Mutating a minibinder against a PadR family regulator

The target is a bacterial transcriptional regulator of the PadR family.

Target sequence: MGDAPLSTPVFQILLSLADADLHGYAIIQDVAARTDGDVRLTASTLYAAVKRLLDADWIEELAPRERPPDDDARRRYYRLTPSGRRAVRTEARRLERLTAMARAKRVLPPLRPGDT

Starting binder sequence: SASARRMSPEIRRELRRRARRIRRYLERRGGPASRRLIREIEAMPRSGEPTSDPEDALRFHISLFVGGFTPAELAELVRLAA

Predicted structure:
């Protein structure tokens, strides 16, 4: 999993977990909201990705007592590990470089001050 | 391994057996939450979803729909997934 570009489901899941510990339905909702509905993860796609990410130690599942205080105790929550944070950072940098190339080739307009 | 990308015949059989128990319960229970969970569980054997643990996979799918069921109903669904 290390050096290849991340699949869209993997990248989006890791990105959702970058600033919050989330349960599976919250990940699906966050990805859909951030992508304006362009990426809607199915339950099966999410489970397959989560299993791979757990096996790779890029995410981990929270123990029941680590869950948010207002949570339904039956939900399963996940958080990003240091390895997972490195993986999503590497992919984000790759995408940033591709966007810079698109701008250099005039596919995208030049950046304006404050557009970051 | 390559077999991790596909569900083994034994695991598929176990998943189907447990899914049938859950479906029967949900058909008696009724309602839109039950119909949604039935659709999710019936799709699992055909999805290409890699799993070596049918109970874990079923519990994961149930956990996505907790808002549609009471705690007692969720406990029964979890028991049926075991």
């Amino acid at each position: 999993m290390g050096d290849a570009p991340l699949s869209t489901p993997v990248f989006q899941i890791l990105l959702s977990l970058a600033d919050a510990d989330l349960h599976g339905y919250a990940i699906i909702q966050d990805v859909a909201a951030r992508t304006d509905g362009d990426v809607r993860l199915t339950a099966s796609t999410l489970y397959a990705a989560v299993k791979r990410l757990l096996d790779a130690d890029w995410i981990e599942e929270l123990a029941p007592r680590e869950r948010p205080p207002d949570d339904d105790a039956r939900r399963r929550y996940y958080r990003l590990t240091p390895s997972g944070r490195r993986a999503v950072r590497t992919e984000a940098r790759r995408l940033e470089r591709l966007t810079a190339m698109a701008r250099a080739k005039r596919v995208l307009p030049p950046l304006r001050p404050g557009d970051t | 391994s390559a077999s991790a990308r596909r569900m083994s015949p034994e695991i598929r059989r176990e998943l189907r057996r447990r899914a049938r128990r859950i479906r029967r319960y949900l058909e008696r229970r009724g309602g839109p939450a039950s119909r949604r969970l039935i659709r999710e569980i019936e799709a699992m054997p055909r999805s290409g979803e890699p799993t070596s643990d049918p109970e874990d996979a079923l519990r994961f799918h149930i956990s996505l729909f907790v808002g549609g069921f009471t705690p007692a109903e969720l406990a029964e669904l979890v028991r049926l997934a075991a």

Every structure and every change in binding described here is a computed prediction, not a measurement.

1. What happens when the starting binder, the current lead, takes I11N+M44N+S63D, in helices 1, 2 and 3? Result: a large predicted loss. Binder S63 rests against target R76, while I11 and M44 make no steady contact with the target. The mutant cannot be placed reliably, and this step does not separate the three mutations.

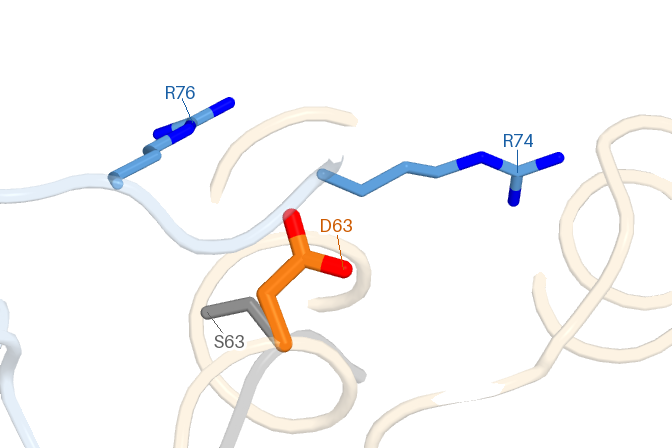
S63D near target R74 and R76, with the old side chain gray, the new one orange and target residues blue. The close-ups each come from a single predicted structure, whose polar contacts are dashed; the text goes by what most predictions agree on, which may be fewer bonds.

2. How does L64D, in helix 3, compare with the current lead? Result: it is predicted to be very damaging. The leucine nestles against target G24, Y25 and A43, and no dependable complex emerges with aspartate. A charge is probably costly to bury on this largely nonpolar patch.

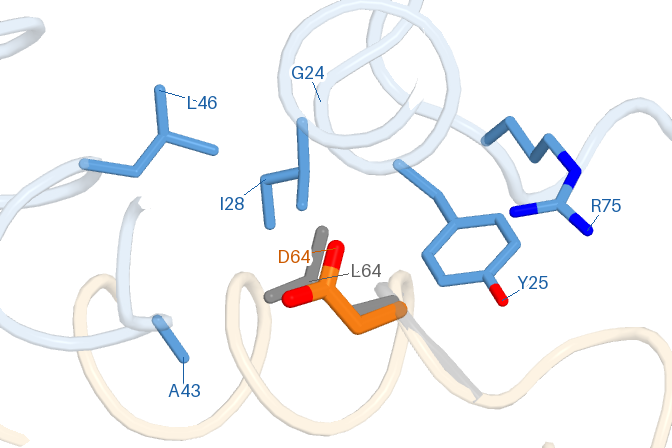
L64D overlaid on the earlier pose, with target G24, Y25, A43 and L46.

3. What does E49K do in the loop before helix 3? Result: the predicted loss is large. The glutamate hydrogen-bonds to target S44 and lies against Y47; the lysine variant has no clear binding position. A positive charge may be unwelcome at a target site already rich in lysine and arginine.

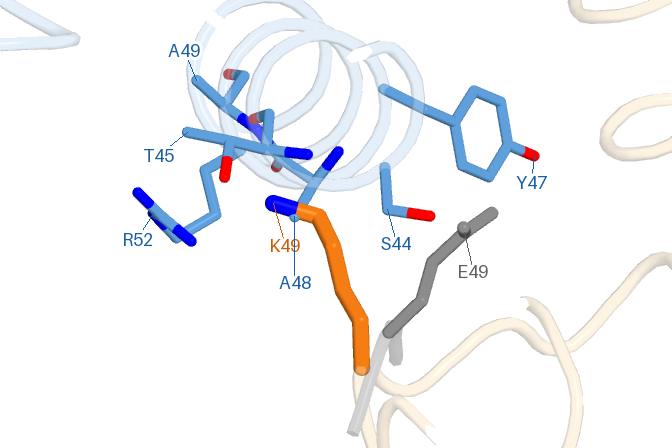
E49K on the earlier pose, with target S44, Y47, A48 and R52.

4. What about E40P+D56N+L74M, in helices 2, 3 and 4? Result: these are predicted to be severely damaging, and the pose becomes uncertain. Binder D56 forms salt bridges with target K51 and R76 and a hydrogen bond to Y47. Binder E40 grazes target A43, and binder L74 meets target R74. Asparagine cannot form salt bridges and proline can disrupt a helix, so several causes are plausible.

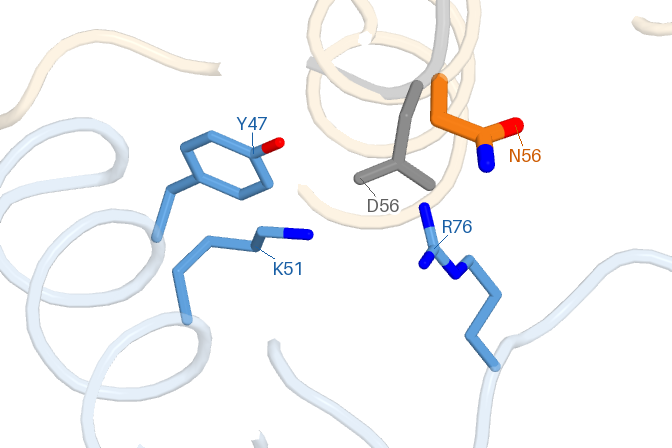
D56N on the earlier pose, with target Y47, K51 and R76.

5. How does the binder fare with E40I+P50S+P71A? Result: a heavy loss is predicted, with no trustworthy placement. In the binder's loop, P50 leans on target A48, whereas E40 hardly reaches the target and P71, in helix 4, has no steady contact. Serine might loosen the loop, but its effect is not isolated.

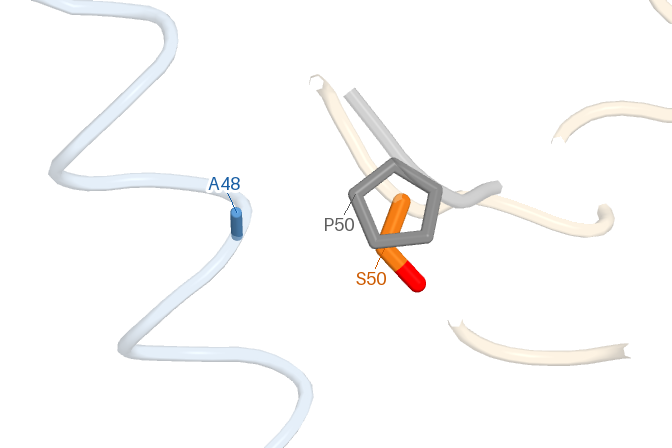
P50S on the earlier pose, with target A48.

6. What follows from F60H, which exchanges one ring for another in helix 3? Result: it is predicted to be damaging. The phenylalanine sits among target L46, Y47, R76 and Y78. Where histidine would sit is unclear, but its smaller, more polar ring probably suits these hydrophobic surfaces less well.

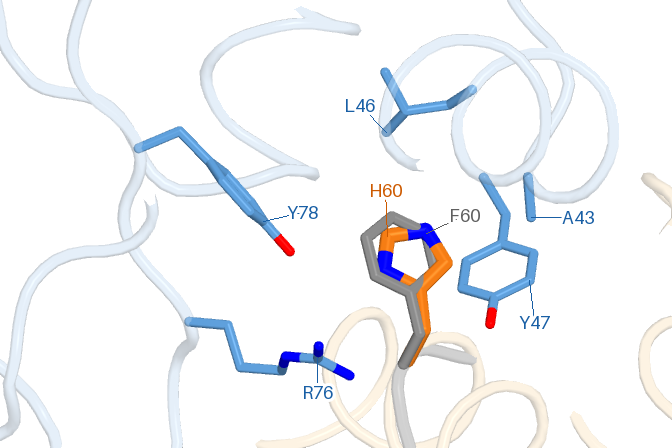
F60H on the earlier pose, with target L46, Y47, R76 and Y78.

7. Where does E49D+R59Y+L74P leave the design? Result: it is predicted to be tolerated, with about the same binding, and the starting binder remains the current lead. The shorter D49 lets go of target S44 and Y47. In helix 3, Y59 lies against target R76, which the arginine only brushed, and hydrogen-bonds to the backbone of target R74. Binder P74 keeps the leucine's contact with that same residue. Elsewhere the binder gains packing on target A43 but loses its A48 contact and K51 salt bridge. These changes may roughly cancel.

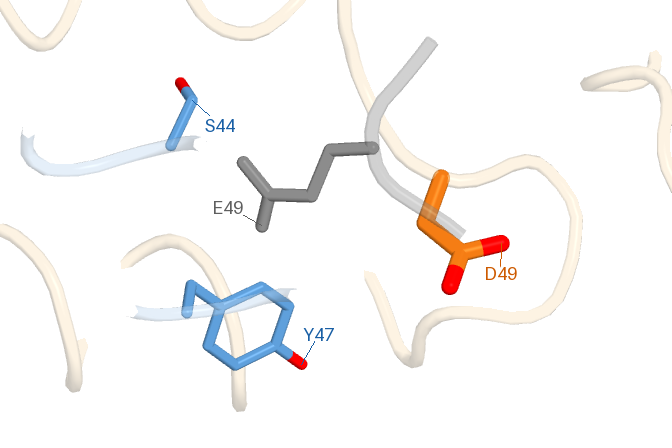
E49D with target S44 and Y47.

8. What is the effect of E49L+D56E+S63I? Result: a large predicted loss, without a reliable model of the complex. Leucine cannot make binder E49's hydrogen bond to target S44, and isoleucine adds bulk beside target R76. D56E keeps the charge but lengthens its reach, which could misalign the salt bridges. Any of them might contribute.

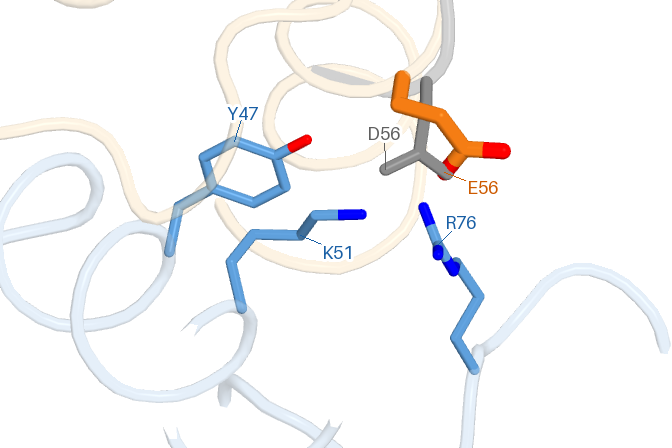
D56E on the earlier pose, with target Y47, K51 and R76.

9. And E49Q+S63I+G67A? Result: this set is predicted to be strongly damaging. It removes the binder's charge near target S44, enlarges the residue against target R76, and adds a methyl group where glycine skims target R75. The mutant's position is unresolved, so contacts cannot identify the cause.

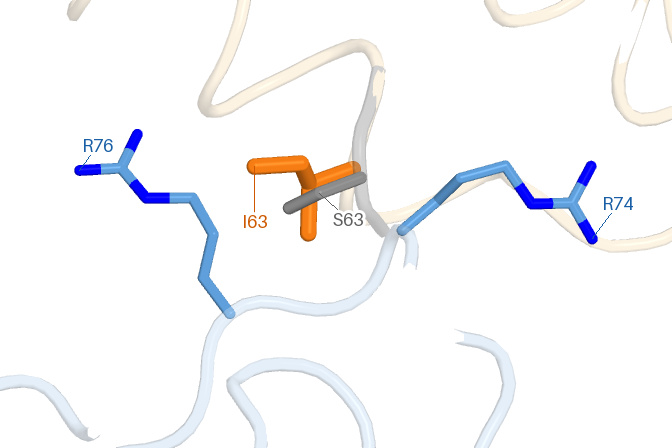
S63I on the earlier pose, with target R74 and R76.

10. What comes of S47A+T51S+V66W, in helix 2, the following loop and helix 3? Result: a loss is predicted. Binder S47 and T51 only graze target S44 and Y47, respectively, while binder V66 rests on target R75. Tryptophan may be too bulky there, though the mutant's pose is too doubtful to confirm this.

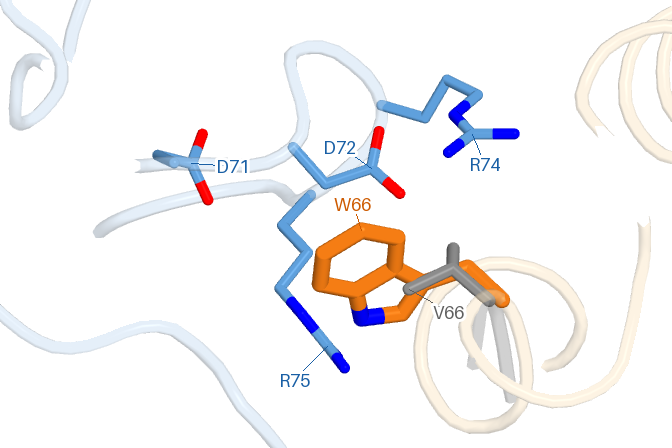
V66W on the earlier pose, with target D71, D72, R74 and R75.

11. What does E40T do by itself? Result: it is predicted to be very damaging, leaving no well-defined complex. The glutamate's faint contact with target A43 does not explain this. Threonine favors helices less than glutamate does, so an effect on binder helix 2 is possible.

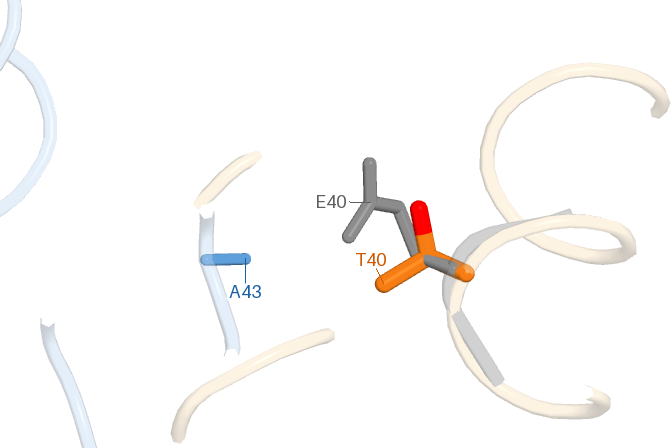
E40T on the earlier pose, with target A43.

12. Suppose the mutations are E40D+E49D+P50E: what then? Result: a large predicted loss, with the binding position unsettled. Two binder acids shorten, and a third replaces the proline against target A48. E49D was tolerated in other company in step 7, so suspicion leans toward the other two mutations.

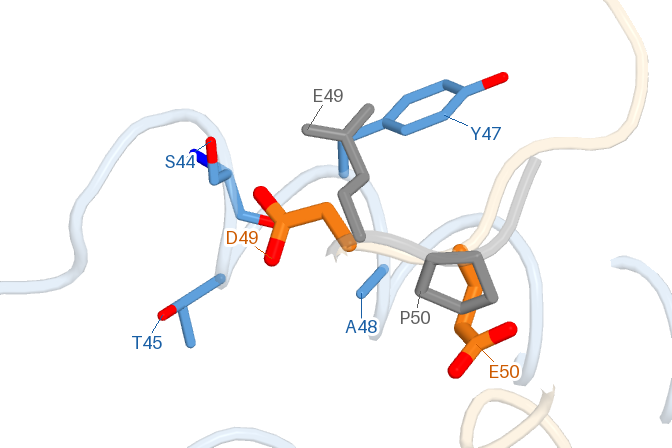
E49D and P50E on the earlier pose, with target S44, T45, Y47 and A48.

13. How does helix 3 respond to D56W+R59W+F60W? Result: the trio is predicted to be severely damaging. The binder gives up the acid that pairs with target K51 and R76, and the phenylalanine beside L46 and Y47. No convincing pose emerges; three large rings probably crowd this face.

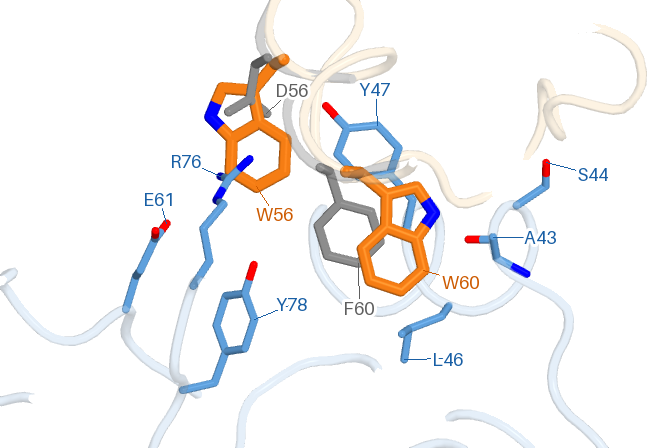
F60W and D56W on the earlier pose, with target L46, Y47, R76 and Y78.

14. What about L64M, which keeps the position nonpolar? Result: a large predicted loss, and the mutant cannot be confidently positioned. Since both methionine and aspartate fare badly, the patch at target G24, Y25 and A43 seems to favor leucine's branched shape as well as its hydrophobicity.

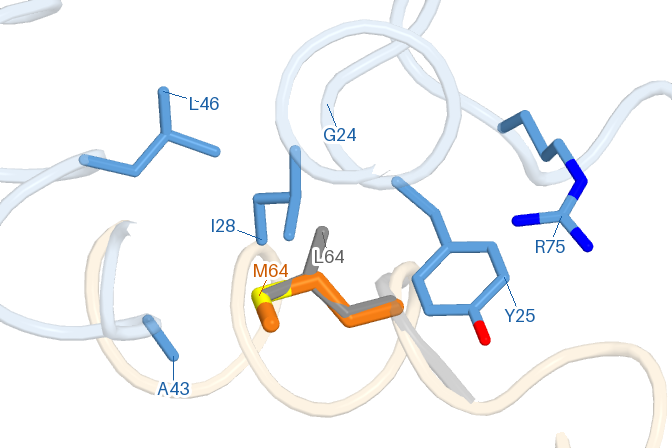
L64M on the earlier pose, with target G24, Y25, A43 and L46.

15. What happens with R6G+S63D+V66L? Result: a predicted gain, and this design becomes the current lead. Where serine touched target R76, binder D63 forms a salt bridge with target R74. Binder L66 extends the valine's contact with target R75 to D72 and R74, while binder position 6, in a loop, still has no steady contact. Binder E49 shifts from target S44 and Y47 to T45 and A48, and binder P50 leaves A48. Charge pairing and broader packing plausibly help, though neither is isolated. S63D also appeared in step 1, so it need not have caused that loss.

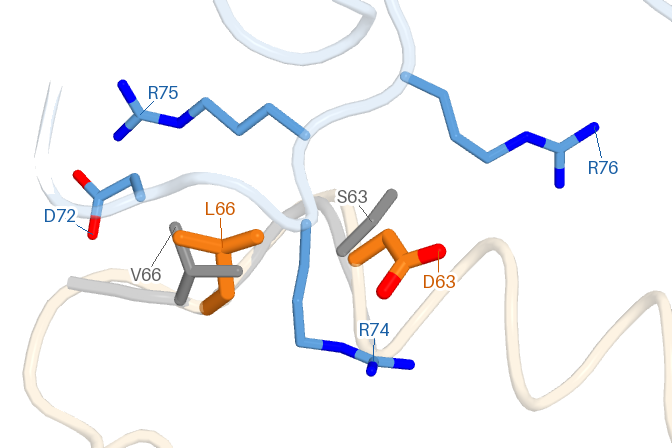
V66L and S63D with target D72, R74, R75 and R76.

16. What does M44N alone do to the current lead? Result: it is predicted to be highly damaging, with an uncertain pose. The methionine scarcely reaches target S44, so interface contacts explain little. It may instead support the binder's own fold, which would also fit step 1.

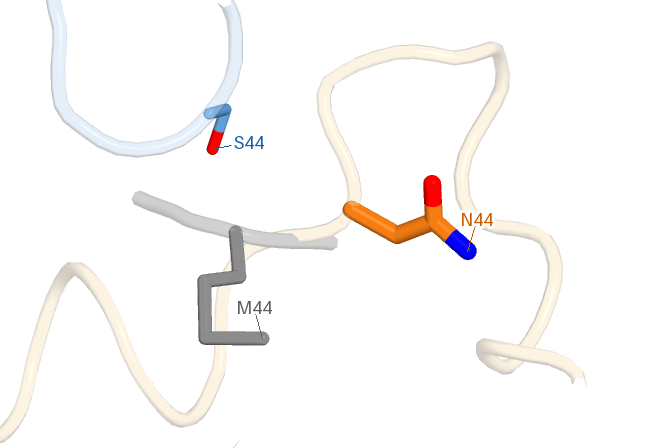
M44N with target S44.

17. How do the chemically modest mutations D53E+F60Y+D63N play out? Result: the predicted loss is large, and the complex is poorly defined. Binder D53, in the loop, only brushes target Y47. Tyrosine adds a hydroxyl to the ring against target L46 and Y47, and asparagine removes the charge paired with target R74. Either could be costly, but their shares are unknown.

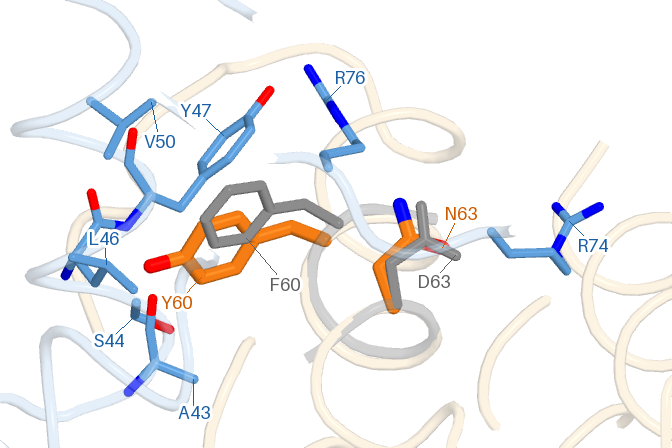
F60Y and D63N on the earlier pose, with target L46, Y47, R74 and R76.

18. What is the outcome of P45L+G67P+L74E, in helices 2, 3 and 4? Result: the combination is predicted to be advantageous, and all three enter the current lead. Binder P67 meets target R75, where glycine had no steady contact. Binder E74 retains the leucine's packing against target R74 and adds a salt bridge, while binder position 45 makes no steady contact before or after.

Elsewhere, binder T51 gains a hydrogen bond to target Y47, and binder D63 reaches target R75. Against this, binder E49 and F65 lose target T45 and A43, respectively, and binder R59 approaches the like charge of target R76. A better fit to the target's arginines may outweigh those costs.

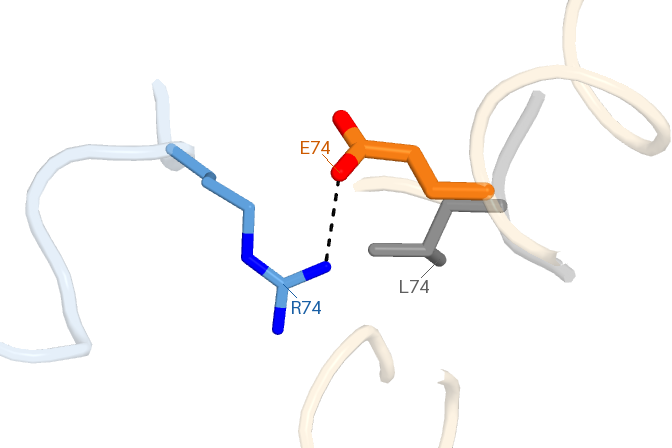
Binder L74E with target R74.

19. What does A57M change in helix 3? Result: a gain is predicted, making this the current lead. Alanine touched target Y47 and made a backbone hydrogen bond to it. Methionine keeps the packing without that bond, and binder T51 now also presses against the tyrosine. The longer nonpolar side chain probably covers the ring more fully.

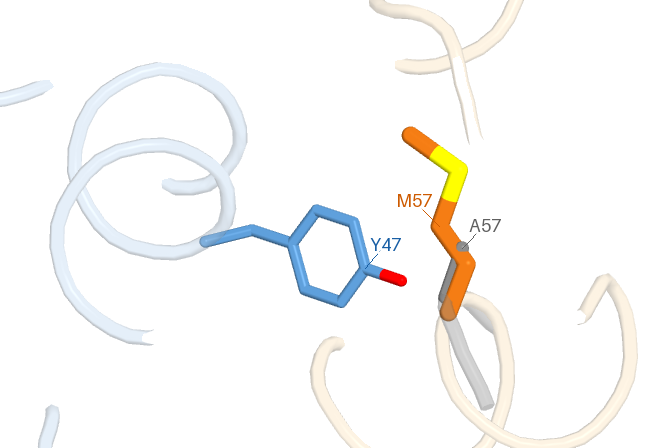
A57M with target Y47.

The best design overall comes from step 19 and carries R6G+P45L+A57M+S63D+V66L+G67P+L74E. It shows a large predicted gain over the start, and its interface is modelled with confidence.

Final binder sequence: SASARGMSPEIRRELRRRARRIRRYLERRGGPASRRLIREIEAMLRSGEPTSDPEDMLRFHIDLFLPGFTPAEEAELVRLAA

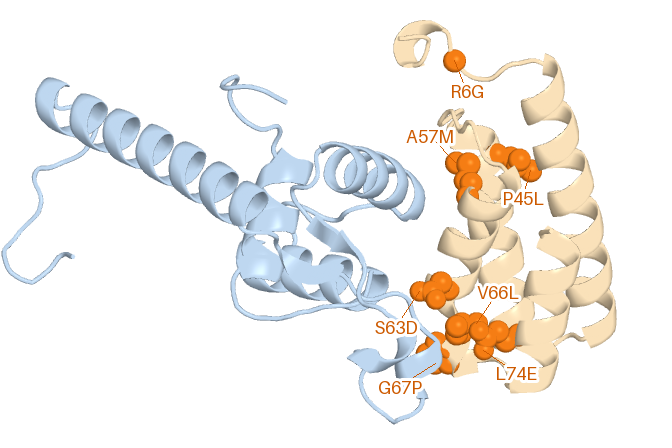
The final complex, with the target pale blue, the binder pale orange and side chains that differ from the start as orange spheres.

So what does this target want from a binder? The predictions favor a hydrophobic face on helix 3. Binder M57 lies against target Y47, binder F60 against target L46, Y47 and V50, and binder L64 against target G24, Y25, A43 and L46. Single mutations support each of these three choices.

Around that face, the predictions favor acids facing the target's basic residues. Binder D56 pairs with target K51 and R76, and binder E74 with target R74. Binder D63 ends up against target R75 and R76, hydrogen-bonded to the latter's backbone. Binder L66 and P67 add nonpolar packing on target R74 and R75, while hydrogen bonds join binder S47 and H61 to target S44, and binder T51 to target Y47. These preferences are less certain, because they rest on modelled contacts and combined mutations.

The predictions argue against histidine at binder position 60, aspartate or methionine at 64, and lysine at 49, and every combination that replaces D56 fares badly. They also favor keeping binder E40 and M44, where a single mutation brings a large predicted loss even though the residue hardly meets the target.